# Varying an antibody Fv against a CopC domain-containing protein

Target, a CopC domain-containing protein from Halomonadaceae: MVALVLALSLLSQTLWAHAHITDTHPPDGALLEQAPDTLVLQFDSPIRITQFDVSGPQGAVELSEDPTGPLAEEHTAMPAAALKAGDYQVVWRGIAEDGHTMSGDYRFTIQE

Starting Fv, numbered sequentially along each chain: VH: QVQLQESGPGLVKPSQTLSLTCSFSGFSLSDHRLGVGWIRQPSGKGLEWLAYIFADDQKFYNPSLKSRLTISKDTSKNQVSLKITSVTAADTAVYFCARDIKLYFDYWGQGTLVTVSS VL: DIQMTQSTSSLSASVGDRVTITCRASQRIDNNLAWYQQKPGKAVKLLIYYASRLQSGVPSRFSGSGSGTDYTLTISSLQQEDFATYFCQQYFDLPATFGQGTKLEIK

All structures and binding effects here were computed rather than measured, and may be mistaken.

## Variant 1

Heavy-chain arginine 33 went to leucine and phenylalanine 54 to aspartate. Arg33 had grazed target Thr68 and Gly69, while Phe54 lay against target Arg48.

Against the template, here the starting Fv, predicted binding was far worse. No reliable pose emerged. Although aspartate complements arginine's charge, it may have been a poor substitute for a ring's broad packing surface.

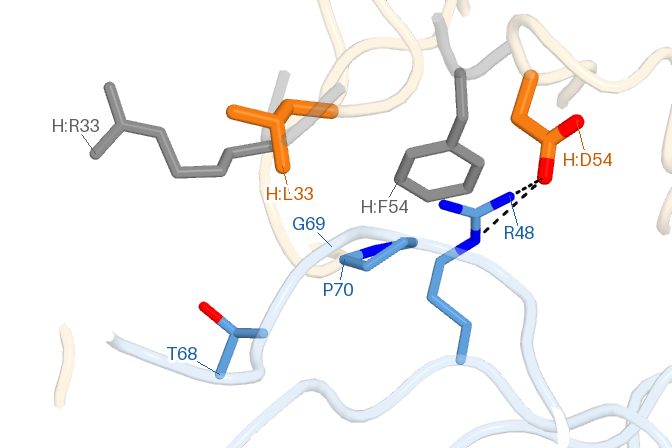
Heavy-chain arginine 33 to leucine and phenylalanine 54 to aspartate (old gray, new orange), near target Arg48, Thr68 and Gly69 (blue). Dashes in these pictures mark polar contacts in a single prediction; the text follows the consensus of the predictions, so the two can differ.

## Variant 2

Heavy-chain phenylalanine 54 went to tyrosine and glutamine 58 to aspartate, with light-chain aspartate 93 to asparagine. Phe54 had touched target Arg48, Gln58 had hydrogen-bonded to it and touched target Leu71, and Asp93 had hydrogen-bonded to target Thr101.

As a result, much of the predicted affinity was lost. The complex could not be placed with confidence. The shorter, charged Asp58 possibly sacrificed packing, but its effect was not isolated.

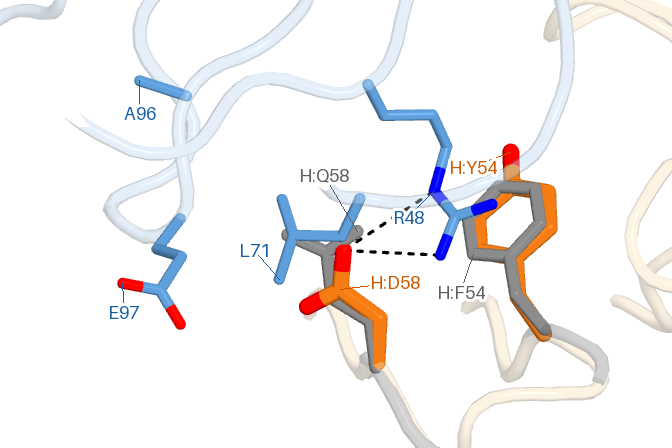
Heavy-chain glutamine 58 to aspartate and phenylalanine 54 to tyrosine, near target Arg48, Leu71 and Glu97.

## Variant 3

Light-chain asparagine 32 went to leucine and leucine 94 to tyrosine. Asn32 had brushed target Gln51 and Arg93, and Leu94 had rested on target Ile95.

Within the binder, these changes sharply decreased predicted affinity. There was no dependable pose, but tyrosine may have been too bulky for the spot beside target Ile95.

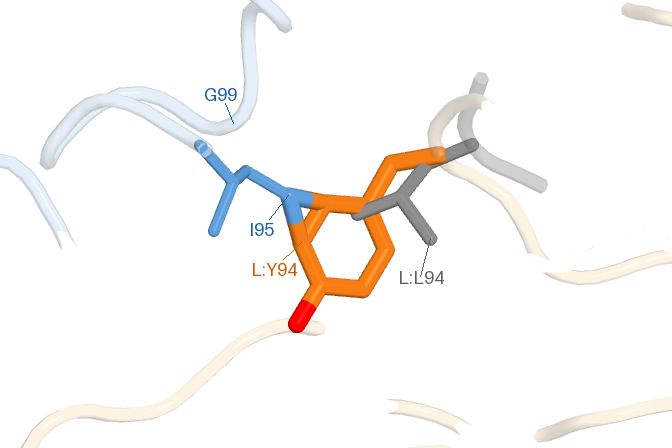
Light-chain leucine 94 to tyrosine, near target Ile95 and Gly99.

## Variant 4

Heavy-chain arginine 33 went to lysine and lysine 102 to aspartate, with light-chain aspartate 93 to asparagine. Lys102 had touched target Thr50 and Thr68 and formed a salt bridge with target Asp66. Arg33 had made glancing contacts, and Asp93 had bonded to target Thr101.

This sequence was predicted to bind more loosely. Lys33 paired with target Asp66 and Asn93 kept the hydrogen bond, but Asp102 scarcely reached target Thr50. Reversing a charge beside an acidic target loop was the likeliest cost.

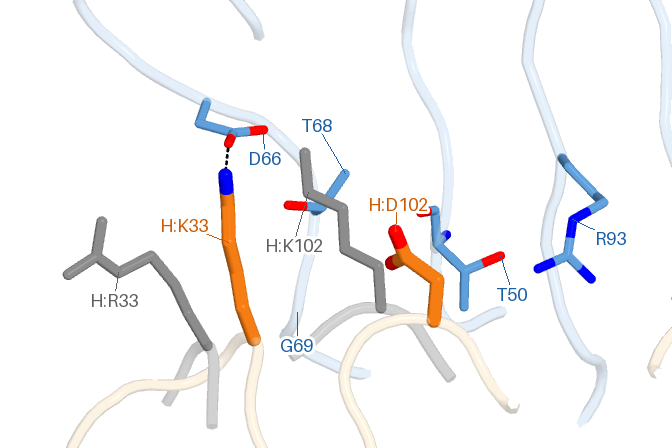
Heavy-chain arginine 33 to lysine and lysine 102 to aspartate, near target Thr50, Asp66 and Thr68.

## Variant 5

Heavy-chain glutamine 58 and light-chain asparagine 32 both went to tyrosine. Gln58 had sat against target Arg48 and Leu71, while Asn32 had skimmed target Gln51 and Arg93.

Compared with the template, modelled binding was far worse. No trustworthy pose remained, so crowding by either new ring was only a possible explanation.

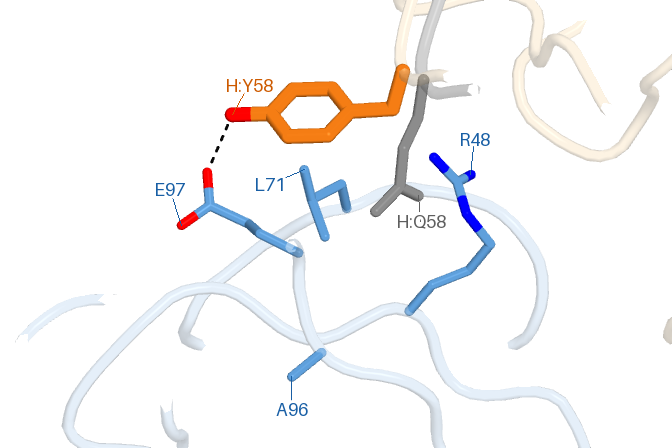
Heavy-chain glutamine 58 to tyrosine, near target Arg48, Leu71 and Glu97.

## Variant 6

Heavy-chain aspartate 56 went to threonine and phenylalanine 60 to asparagine. Asp56 had formed a salt bridge with target Arg48 and a hydrogen bond to the target's Leu71 backbone. Phe60 had covered target Ile95 and Gly99.

With these changes, a large amount of predicted affinity was lost. The pose was uncertain, but removing a hydrophobic cover and a backbone partner together plausibly weakened two patches at once.

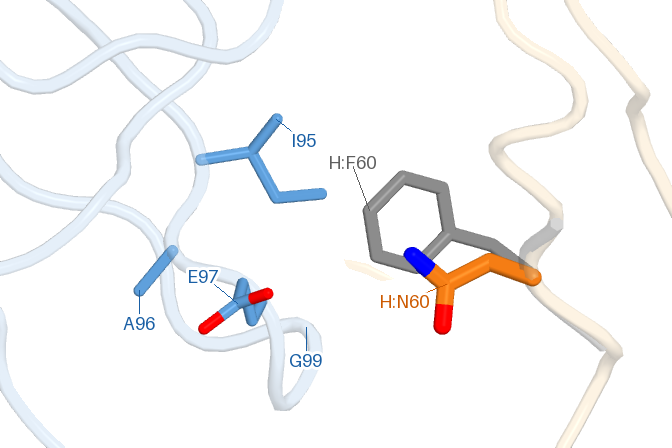
Heavy-chain phenylalanine 60 to asparagine, overlaid on the template's pose near target Ile95 and Gly99.

## Variant 7

Heavy-chain arginine 33 went to lysine and light-chain asparagine 32 to valine. Both had made only faint contacts, Arg33 with target Thr68 and Gly69, and Asn32 with target Gln51 and Arg93.

The pair increased the binder's predicted affinity, and this variant became the template. Lys33 hydrogen-bonded to the backbone of target Asp66 and Thr68, and Val32 settled against target Arg93. Lysine's compact charged tip suits backbone carbonyls, and valine can lie along arginine's hydrocarbon stem, so either may have helped.

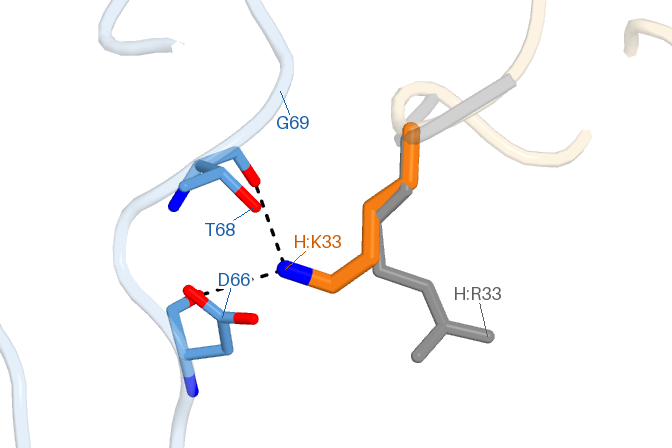
Heavy-chain arginine 33 to lysine, near target Asp66, Thr68 and Gly69.

## Variant 8

Heavy-chain lysine 33 went back to arginine and aspartate 56 went to tryptophan, with light-chain leucine 94 to glutamine. Lys33 and Asp56 had held the target backbone at Asp66, Thr68 and Leu71, and Leu94 had touched target Ile95.

The resulting sequence was predicted to bind far more loosely. It gave no reliable pose, and any of the three changes could have disrupted a useful contact.

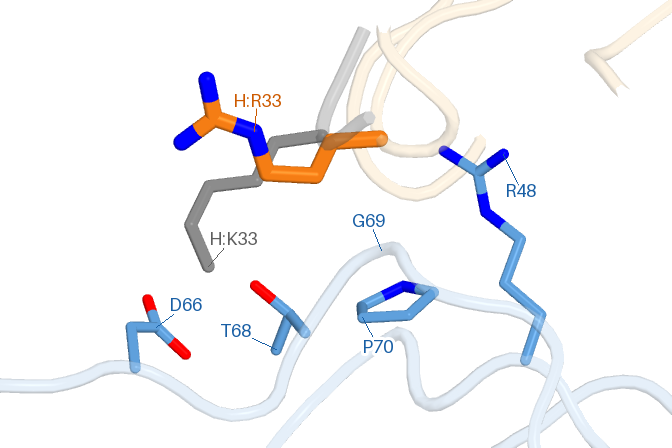
Heavy-chain lysine 33 to arginine, near target Arg48, Asp66 and Thr68.

## Variant 9

Light-chain valine 32 went back to asparagine, and aspartate 93 went to serine. Val32 had leaned on target Arg93, and Asp93 had hydrogen-bonded to target Thr101.

Relative to the template, computed binding was worse. Asn32 still lay against target Arg93, but Ser93 only grazed that residue and target Thr101. Serine was probably too short for the bond that both aspartate and asparagine had made.

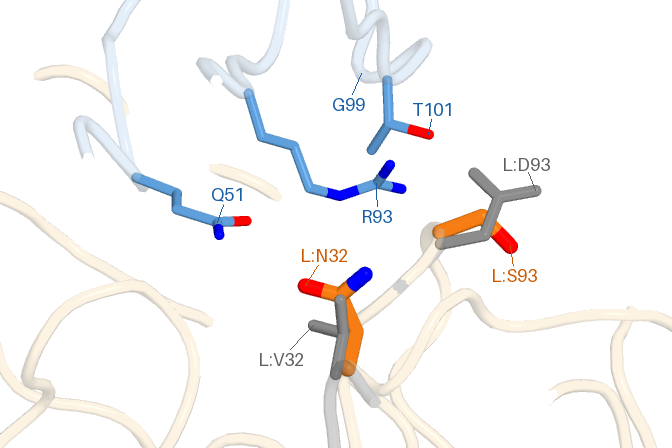
Light-chain valine 32 to asparagine and aspartate 93 to serine, near target Arg93 and Thr101.

## Variant 10

Heavy-chain histidine 32 went to serine and glutamine 58 to leucine. His32 had touched target Pro70. Gln58 had contacted target Arg48 and Leu71, hydrogen-bonding to the former.

As a result, predicted affinity was gained, and both changes entered the template. Leu58 nestled against target Arg48, Leu71 and Glu97. Ser32 kept the proline contact, and the backbones of heavy-chain Ser32 and Lys33 bonded to target Arg48, which lost its salt bridge to heavy-chain Asp56. Wider packing and backbone bonds apparently outweighed the polar contacts given up.

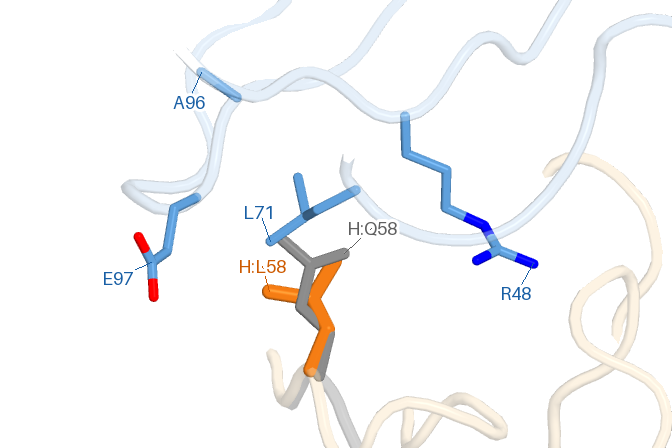
Heavy-chain glutamine 58 to leucine, near target Arg48, Leu71 and Glu97.

## Variant 11

Heavy-chain leucine 58 went to arginine and light-chain arginine 53 to asparagine. Leu58 had sat among target Arg48, Leu71 and Glu97, and Arg53 had formed a salt bridge with target Asp53.

These changes greatly decreased the binder's modelled affinity and left no convincing pose. Arg58 may have crowded or repelled target Arg48, while neutral Asn53 could not supply an ion pair.

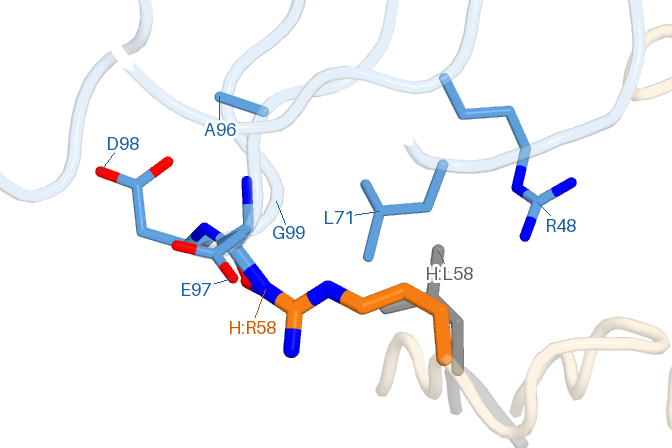
Heavy-chain leucine 58 to arginine, near target Arg48, Leu71 and Glu97.

## Variant 12

Heavy-chain lysine 33 went to asparagine and light-chain arginine 53 to lysine. Lys33 had bonded to target Arg48, Asp66 and Thr68, and Arg53 had paired with target Asp53.

The sequence containing both was expected to bind more loosely. Lys53 preserved the salt bridge, and heavy-chain Asp56 regained its own with target Arg48. Asn33 kept the backbone bond to that arginine but lost the other two, suggesting that lysine's reach and charge mattered.

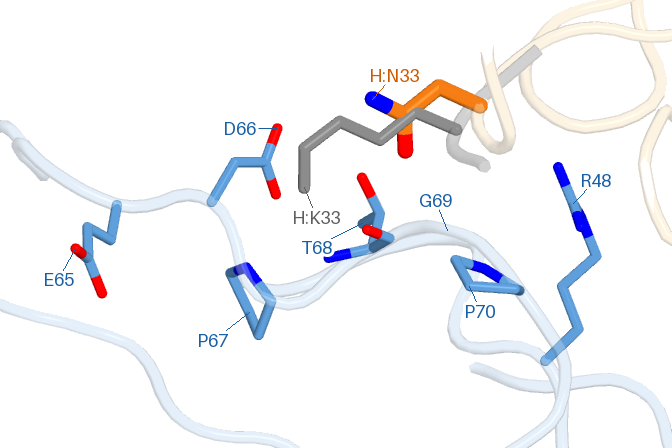
Heavy-chain lysine 33 to asparagine, near target Arg48, Asp66 and Thr68.

## Variant 13

Heavy-chain leucine 34 went to glutamate and aspartate 56 to valine, with light-chain tyrosine 50 to leucine. Leu34 had brushed target Arg48. Asp56 had touched target Pro70 and bonded to the Leu71 backbone, and Tyr50 had done likewise with target Gln51 and Thr50.

Against the template, the prediction was far worse. Glu34 hardly reached target Arg48, which lost its bond to heavy-chain Ser32. Val56 touched target Leu71, Leu50 touched target Gln51, and heavy-chain Lys33 picked up target Gly69. That packing presumably could not replace the lost hydrogen bonds.

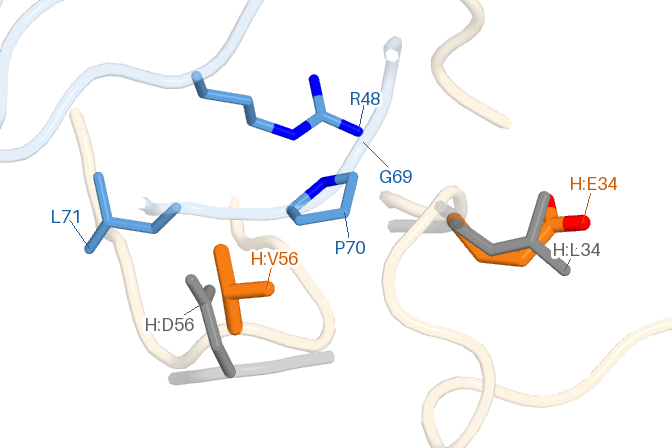
Heavy-chain aspartate 56 to valine and leucine 34 to glutamate, near target Arg48, Pro70 and Leu71.

## Variant 14

Heavy-chain phenylalanine 54 went to tyrosine and isoleucine 101 to threonine, with light-chain alanine 96 to threonine. Phe54 had rested on target Arg48, Ile101 had grazed it, and Ala96 had made no consistent contact.

Together the changes increased predicted affinity, and all three joined the template. Tyr54 kept the ring contact, the heavy-chain Thr101 backbone bonded to target Arg48, and Thr96 found no steady partner. Heavy-chain Lys33 gained a salt bridge with target Glu65, and heavy-chain Phe60 reached target Glu97. The loops may have settled more snugly, though no change was isolated. The result also made Tyr54 a less likely culprit in variant 2.

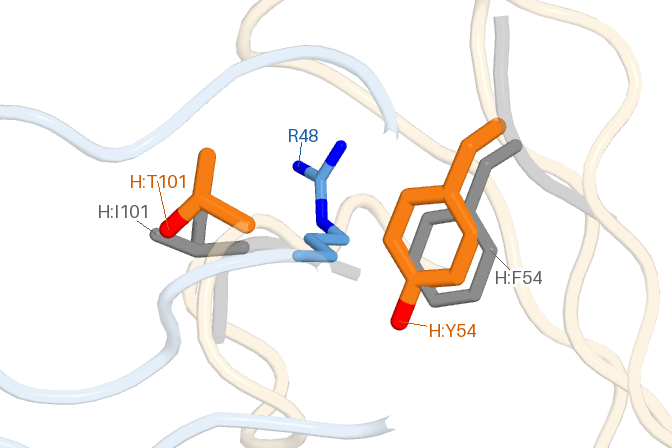
Heavy-chain phenylalanine 54 to tyrosine and isoleucine 101 to threonine, near target Arg48.

## Variant 15

Heavy-chain leucine 58 went to glycine and threonine 101 to tyrosine, with light-chain leucine 94 to valine. Leu58 had contacted target Arg48, Leu71 and Glu97, heavy-chain Thr101 had bonded to target Arg48, and Leu94 had met target Ile95.

Predicted affinity fell steeply as a result. Gly58 and Val94 made only marginal contacts, and Tyr101 made no lasting ones. Heavy-chain Lys33 lost its links to target Arg48 and Glu65, while heavy-chain Asp56 traded target Pro70 for the Arg48 salt bridge. Trimming two leucines probably left gaps, and tyrosine may have displaced its loop.

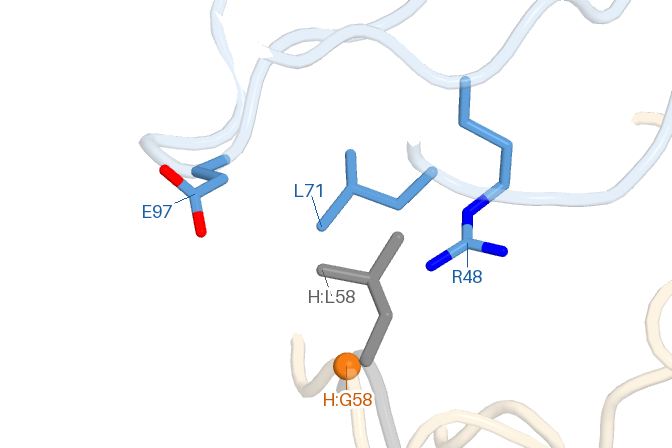
Heavy-chain leucine 58 to glycine, near target Arg48, Leu71 and Glu97.

## Variant 16

Heavy-chain leucine 103 went to glycine and light-chain aspartate 30 to glutamate. Leu103 had pressed against target Thr50, whereas Asp30 had only skimmed target Arg93.

This sequence was predicted to bind far more loosely, with no dependable pose. Glycine seemed the likelier cause, since it removes packing surface and makes a loop more flexible.

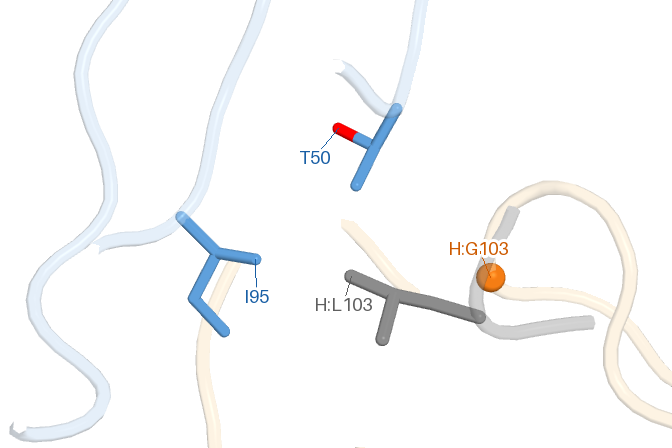
Heavy-chain leucine 103 to glycine, overlaid on the template's pose near target Thr50 and Ile95.

## Variant 17

Heavy-chain leucine 58 went to valine and light-chain tyrosine 50 to asparagine. Leu58 had spanned target Arg48, Leu71 and Glu97, and Tyr50 had engaged target Thr50 and Gln51.

Compared with the template, predicted binding was worse. Val58 retained only target Leu71, and Asn50 just brushed target Asp53. The heavy-chain Thr101 hydrogen bond and light-chain Arg53 salt bridge also disappeared. Both replacements were probably too short.

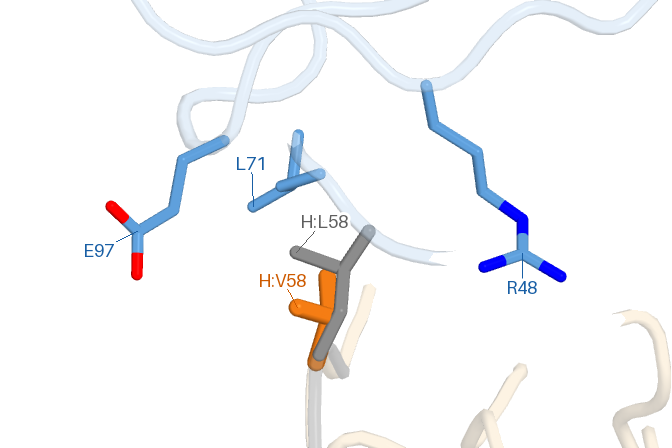
Heavy-chain leucine 58 to valine, near target Arg48, Leu71 and Glu97.

## What the predictions favored

Variant 14 was the best overall, with far better predicted binding than the start. It carried heavy-chain Ser32, Lys33, Tyr54, Leu58 and Thr101, plus light-chain Val32 and Thr96.

Final sequence: VH: QVQLQESGPGLVKPSQTLSLTCSFSGFSLSDSKLGVGWIRQPSGKGLEWLAYIYADDLKFYNPSLKSRLTISKDTSKNQVSLKITSVTAADTAVYFCARDTKLYFDYWGQGTLVTVSS VL: DIQMTQSTSSLSASVGDRVTITCRASQRIDNVLAWYQQKPGKAVKLLIYYASRLQSGVPSRFSGSGSGTDYTLTISSLQQEDFATYFCQQYFDLPTTFGQGTKLEIK

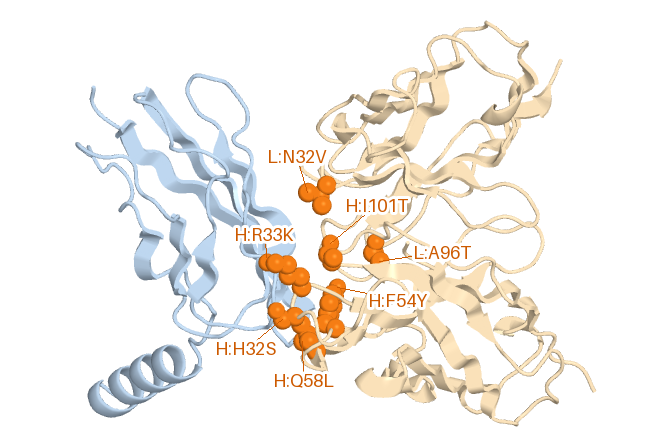
The final complex, with the target pale blue, the binder pale orange and side chains differing from the start as orange spheres.

On the heavy chain, the predictions favored surrounding target Arg48 with an aromatic ring at 54, leucine at 58 and backbone hydrogen bonds from 33 and 101. A salt bridge to that arginine appeared dispensable. Lysines at 33 and 102 suited the target's acidic Glu65 and Asp66 loop, and aspartate at 56 suited its Leu71 backbone. Hydrophobic Phe60 and Leu103 covered target Ile95 and Thr50.

On the light chain, they favored Val32 and Phe92 against target Arg93, tyrosine at 50 reaching the target backbone, and a positive charge at 53 facing target Asp53. Position 93 appeared to need a hydrogen-bonding side chain long enough to reach target Thr101, and 94 a leucine against target Ile95.

Because changes always came in groups, the warnings remained inferences. The predictions argued against acids at heavy-chain 54, 58 or 102, short or bulky replacements for the interface leucines, and nonpolar side chains where a polar one had held the target backbone.